# A nanobody against a nucleotidyltransferase from Ignavibacteriota

Target sequence: MAEIPDNVKNIIEKLISKLEINQIRIDKAILFGSYAEGKYDEWSDIDLALVSKDFSGSRFYDNLKVLDAALDIDSGISPMTYLPDDFTPDNLFVRDILRKGIQIR

Starting nanobody, numbered sequentially rather than by an antibody scheme: QVQLVESGGGLVQAGGTLKLSCAASGSTSGIYYMAWYRQAPGKQRELVASITADGITAYADSVKGRFTISKDNAENTLYLRMNSLKPEDTAVYYCKARQIYRDRLYKYWGQGTQVTVSS

Every structure and effect here is a prediction, and none rests on measured binding.

## The target's helical face and neighboring strands

We begin with Ala53 to His in the nanobody's CDR2, where alanine rests against the target's Leu64. The replacement is predicted to be harmless. Histidine also reaches the target's Phe60, but the added contact brings no clear benefit, so the starting design remains our template, the best design so far.

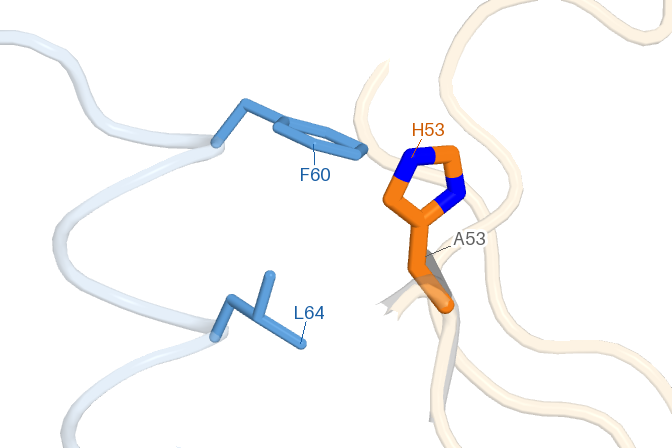
Ala53 to His beside target Phe60 and Leu64, with the old side chain gray, the new one orange and target residues blue. Throughout, dashed lines are the polar contacts of just the one model drawn; only those that persist from model to model count as bonds in the text.

The next variant combines Tyr32 to Arg in CDR1 with Leu105 to Tyr in CDR3. The tyrosine lies against target Phe60 and Leu67, the leucine against target Met80. Predicted binding is far weaker, and no reliable pose emerges. Putting a charge on a hydrophobic patch could be responsible, as could crowding at 105.

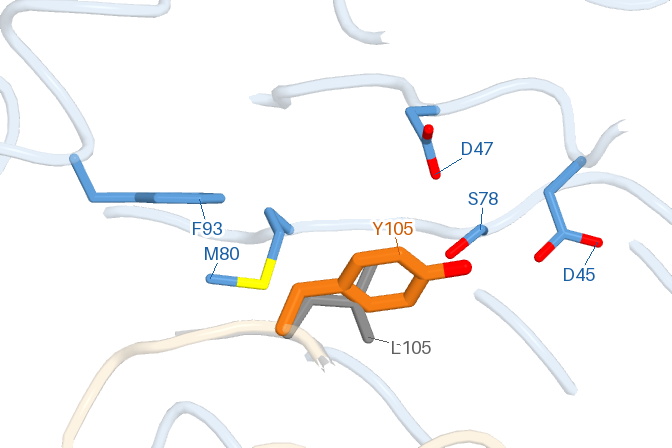
Leu105 to Tyr, laid onto the template's pose, near target Asp45, Asp47, Ser78, Met80 and Phe93.

Now take Leu105 to Met with Lys107 to Arg. Leu105 touches target Met80, while Lys107 forms salt bridges with target Asp45 and Asp47. This pair is expected to enhance affinity, and it becomes the template. Methionine reaches target Phe32 as well as Met80, arginine keeps the salt bridges, and the binder's Asp54 now pairs with target Lys65. Methionine's flexibility may improve the fit, though we cannot assign the credit.

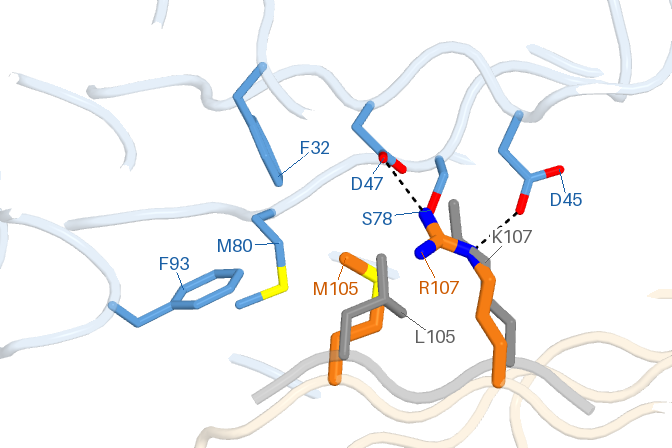
Leu105 to Met and Lys107 to Arg among target Phe32, Asp45, Asp47 and Met80.

Ile56 to Phe comes together with Asp103 to Asn. The isoleucine sits on target Asp68 and Leu71, and the aspartate pairs with target Arg59. The variant is predicted to bind much more weakly, with no dependable placement. The ring may be too bulky for the helix surface, or the lost charge may matter.

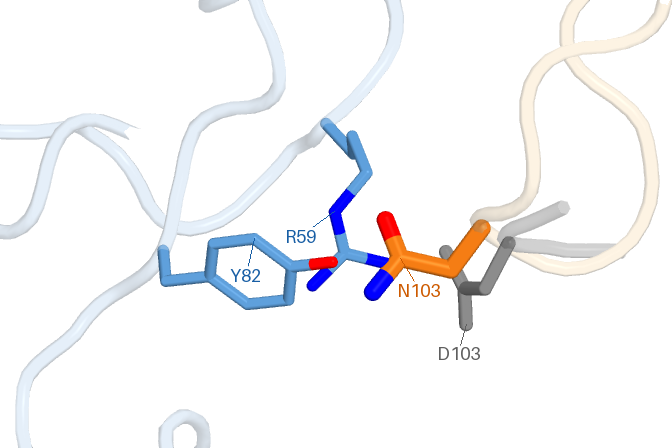
Asp103 to Asn, laid onto the template's pose, near target Arg59 and Tyr82.

Consider Asp54 to Leu alone. This aspartate touches target Leu64 and pairs with Lys65, but also lies near the like-charged Asp68. The replacement is expected to reduce affinity. Leucine retains only the Leu64 contact. It removes the repulsion but offers the charged neighbors no polar partner, which probably explains the cost.

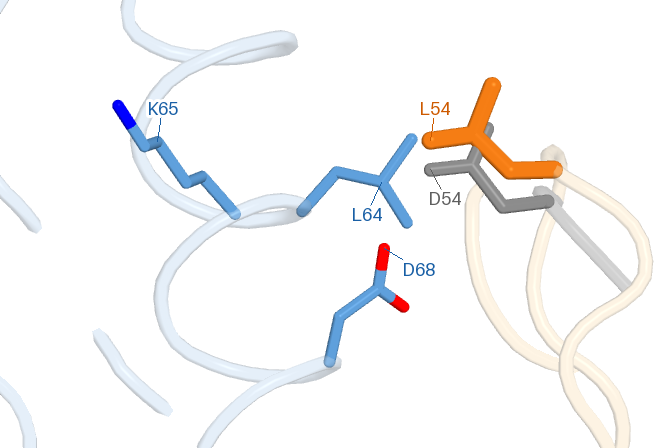
Asp54 to Leu beside target Leu64, Lys65 and Asp68.

We then pair Tyr33 to Thr with Met105 to Arg. Tyr33 leans on target Leu67, and Met105 on target Phe32 and Met80. The combination is predicted to be very harmful, leaving the pose uncertain. Both replacements put more polar side chains against nonpolar surface, so either could be at fault.

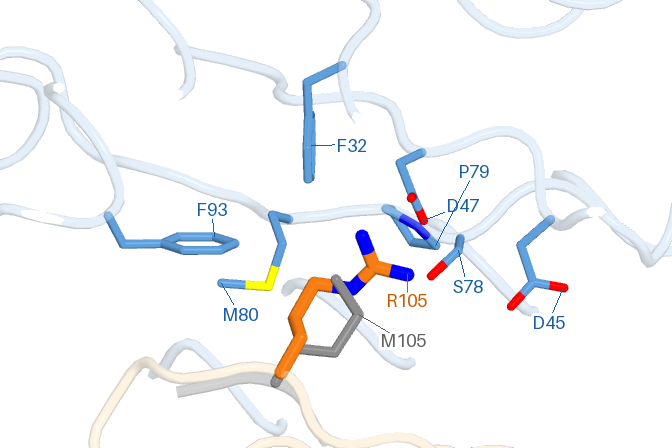
Met105 to Arg, laid onto the template's pose, near target Phe32, Asp45, Asp47 and Met80.

In CDR3 we try Ile100 to Leu, where isoleucine contacts target Asn63. This variant is predicted to bind more tightly and takes over as the template. Leucine settles against target Arg59, Phe60 and Met80 instead. The two side chains are the same size, so moving the branch away from the backbone probably lets it reach this largely hydrophobic cluster.

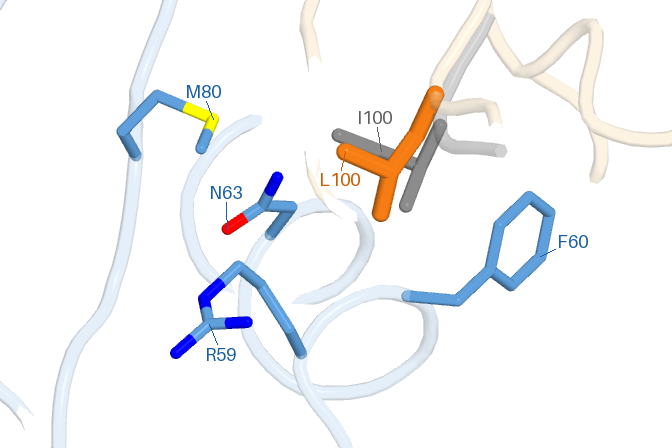
Ile100 to Leu among target Arg59, Phe60, Asn63 and Met80.

## Around the target's Leu71 and Ser75

Next come Ala58 to Lys and Arg107 to Lys. The alanine only grazes target Leu71, and the arginine pairs with target Asp45 and Asp47. Predicted affinity is about unchanged, and we keep the template. Lys107 preserves those salt bridges, Lys58 lies along Leu71 and pairs with target Asp72, and binder Arg104 meets target Phe93. However, binder Thr52 loses its hold on target Asp68 and Leu71, and binder Asp54 its bridge to Lys65. Gains and losses may cancel.

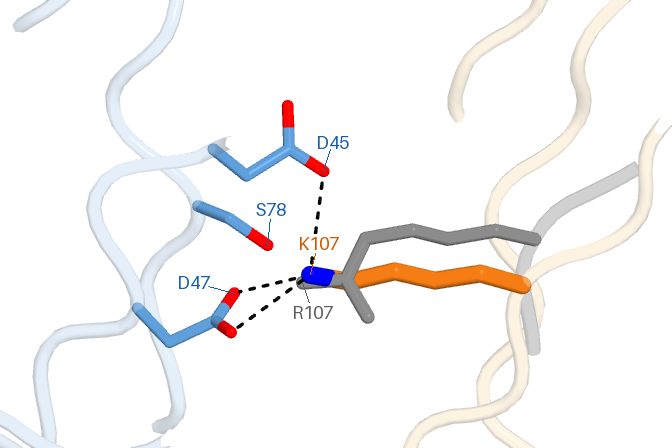
Arg107 to Lys beside target Asp45, Asp47 and Ser78.

Back in CDR1, Tyr33 to Ile replaces the ring that rests on target Leu67. This is expected to reduce affinity sharply, and no convincing pose is found. Isoleucine is hydrophobic, so that property alone seems insufficient. Like threonine, it is short and branches close to the backbone, and it probably cannot stand in for a flat ring.

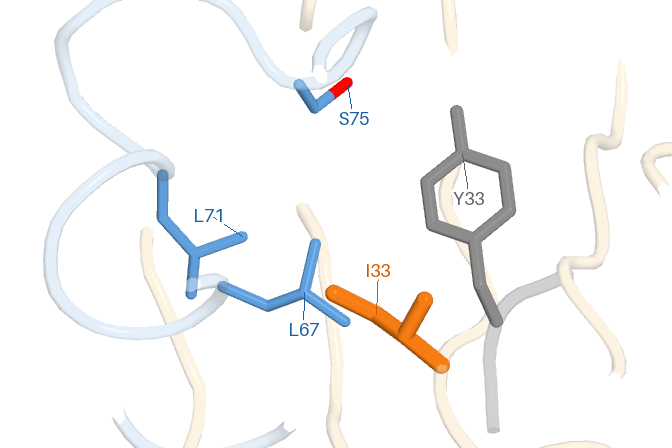
Tyr33 to Ile near target Leu67, Leu71 and Ser75.

Another variant joins Tyr33 to Phe with Asp54 to Asn. Tyr33 contacts target Leu67, while Asp54 touches target Leu64 and sits between Lys65 and Asp68. Together they are predicted to be helpful, and both enter the template. Phe33 spreads across target Leu67, Leu71 and Ser75, and binder Ser50 gains a hydrogen bond to Ser75. Asn54 gives up the Lys65 salt bridge but hydrogen-bonds to Asp68. Closer ring packing and relief of repulsion without loss of polarity are both plausible reasons.

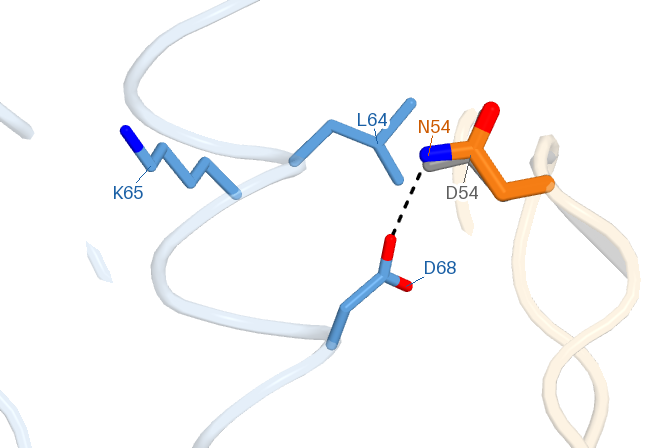
Asp54 to Asn beside target Leu64, Lys65 and Asp68.

Ser50 to Arg changes the residue that hydrogen-bonds to target Ser75. Much weaker binding is predicted. Arginine loses that bond and lies on target Leu71, while binder Phe33 and Thr52 both lose Leu71, and Phe33 loses Ser75 too. The long side chain apparently displaces its neighbors.

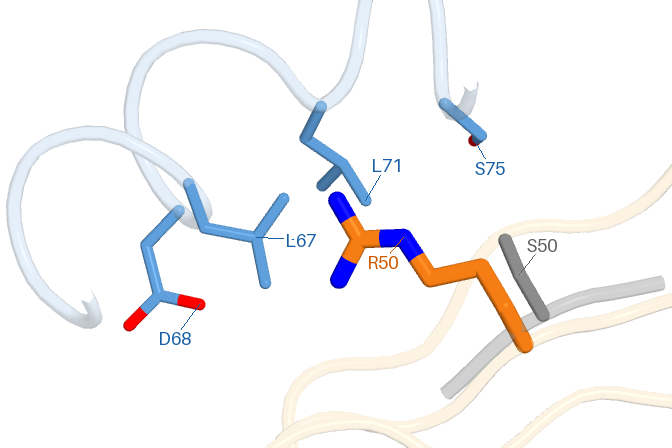
Ser50 to Arg among target Leu67, Asp68, Leu71 and Ser75.

## The target's Arg59, Phe60 and Phe93

Asp103 to Ile replaces the salt-bridge partner of target Arg59. It is predicted to make little difference, and the template stands. Isoleucine turns to target Asn91 and Phe93, perhaps trading charge pairing for packing. That salt bridge looks dispensable, which casts more suspicion on Phe56 in the earlier variant containing Asn103.

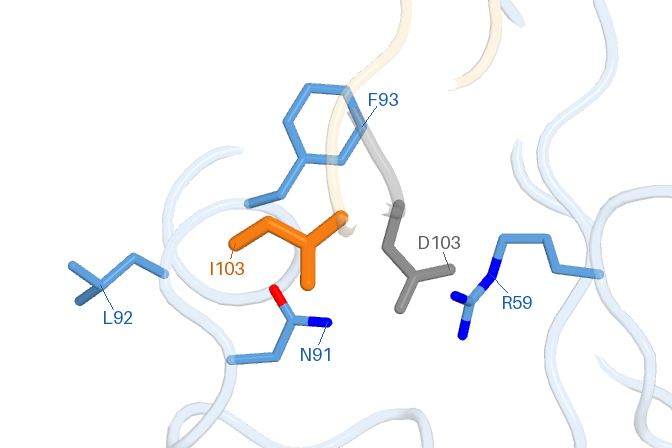
Asp103 to Ile near target Arg59, Asn91, Leu92 and Phe93.

With the binder's Tyr32 to Phe, we remove the hydroxyl from the ring lying on target Phe60 and Leu67. The change is predicted to be harmless, though we do not carry it forward. Phenylalanine makes the same contacts, suggesting that the ring does the work.

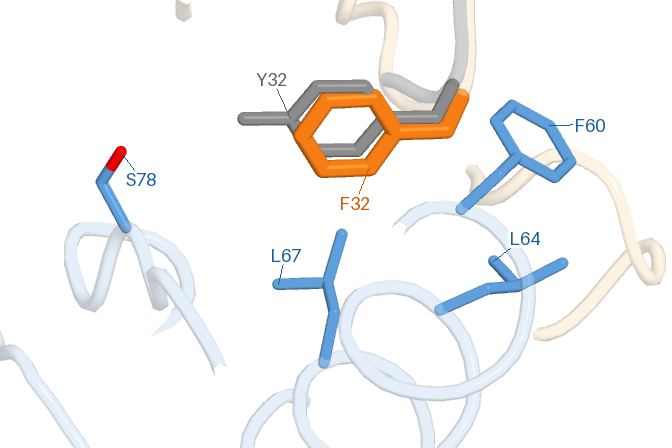
Binder Tyr32 to Phe near target Phe60, Leu64, Leu67 and Ser78.

Arg102 to Ser and Arg104 to Trp alter CDR3 residues that have no lasting contact with the target. This variant is predicted to bind more weakly. Trp104 reaches target Phe93, while Ser102 stays unengaged, so the contacts do not explain the loss. Removing positive charge near an acidic surface, or disturbing the loop, might.

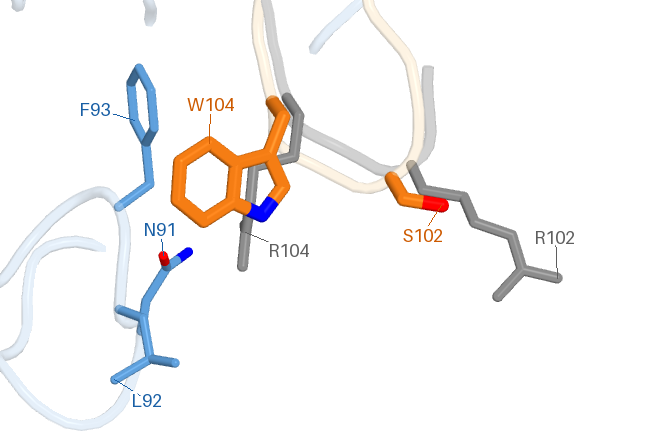
Arg102 to Ser and Arg104 to Trp near target Asn91, Leu92 and Phe93.

We now combine Tyr101 to Glu with Asp103 to Ile. Tyr101 has no consistent target partner, and Asp103 pairs with target Arg59. The pair is expected to reduce affinity. Glu101 finds no partner either, and Ile103 only brushes target Arg59, Met80, Asn91 and Phe93. Since Ile103 alone was tolerated, the glutamate is implicated, possibly through charge or loop shape.

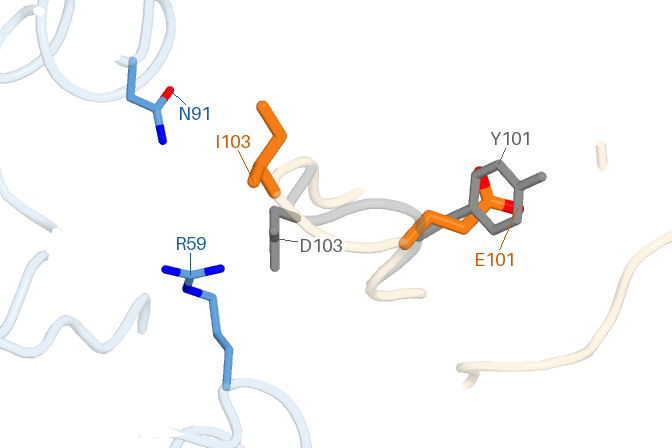
Tyr101 to Glu and Asp103 to Ile near target Arg59 and Asn91.

## The target's Asp72, Asp45 and Asp47

Ala58 to Asp changes a small side chain that now rests on target Leu71. The replacement is predicted to be very harmful. Aspartate still touches Leu71 but approaches the like-charged Asp72. Binder Phe33 and Thr52 lose Leu71, and Ser50 loses its bond to Ser75. New contacts from binder Thr52 to target Leu64 and binder Tyr94 to target Trp43 do not compensate. Because lysine was tolerated here in a paired variant, repulsion is a likelier cause than size.

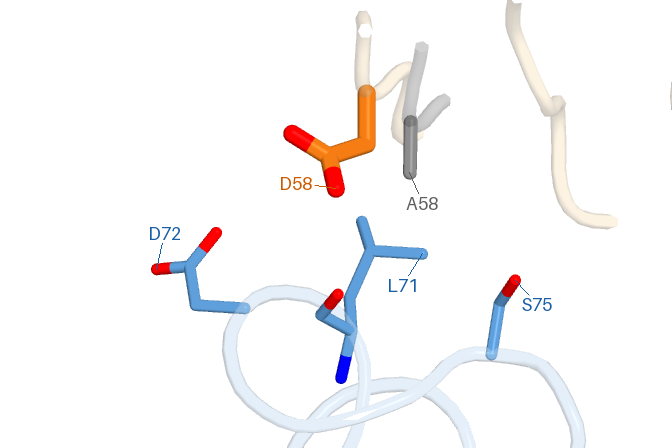
Ala58 to Asp near target Leu71, Asp72 and Ser75.

Arg107 to Tyr replaces a side chain that forms salt bridges with target Asp45 and Asp47. Weaker binding is predicted. Tyrosine touches target Asp45 and Ser78 and hydrogen-bonds to Asp47 and Ser78, while binder Phe33 slips off target Leu71. Neutral hydrogen bonds seem a poor substitute for the positive charge that either lysine or arginine supplies.

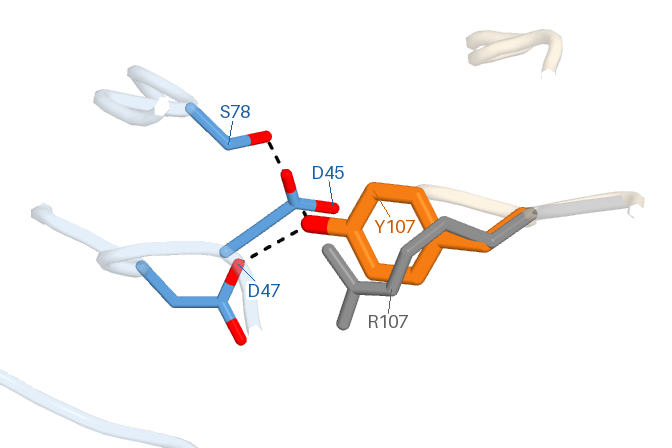
Arg107 to Tyr beside target Asp45, Asp47 and Ser78.

## What this target wants from a binder

The best design overall carries Tyr33 to Phe, Asp54 to Asn, Ile100 to Leu, Leu105 to Met and Lys107 to Arg. It has a confidently modelled interface and is predicted to bind far more tightly than the starting nanobody.

Its sequence is: QVQLVESGGGLVQAGGTLKLSCAASGSTSGIYFMAWYRQAPGKQRELVASITANGITAYADSVKGRFTISKDNAENTLYLRMNSLKPEDTAVYYCKARQLYRDRMYRYWGQGTQVTVSS

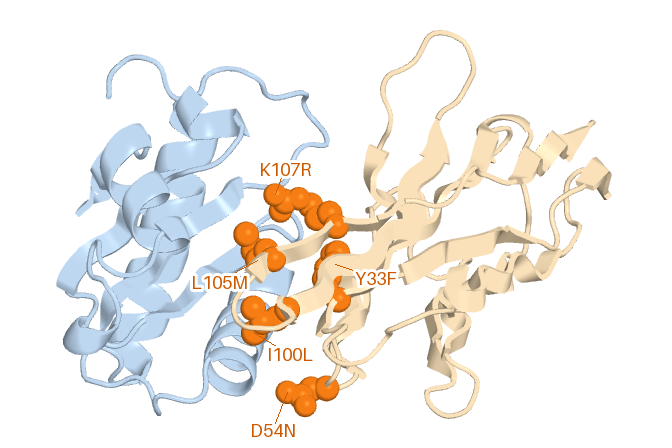
The whole final complex, with the target pale blue, the binder pale orange and side chains that differ from the start as orange spheres.

On the target's hydrophobic face of Phe60, Leu64, Leu67 and Leu71, the predictions favor aromatic rings at binder positions 32 and 33. Leu100 links Phe60 to Met80, which Met105 also covers. In CDR2 they favor a small Ser50 to bond with target Ser75, and a neutral, polar Asn54 that joins Thr52 in bonding to target Asp68, with Ile56 packed alongside.

At the target's Asp45 and Asp47, the predictions favor positive charge at binder position 107. Binder Lys96 and Arg98 also pair with Asp45, Arg98 bonds to the target backbone at Ser75 and Ile77, and framework Tyr37, Arg45 and Trp109 contact target Trp43, although none of these was varied. Binder positions 53 and 103 appear more forgiving.

The predictions argue against a short branched residue at binder position 33, a long one at 50, leucine at 54, negative charge at 58 and loss of charge at 107. They also urge care with CDR3 residues that have no steady target contact, since even variants there can lower the expected affinity.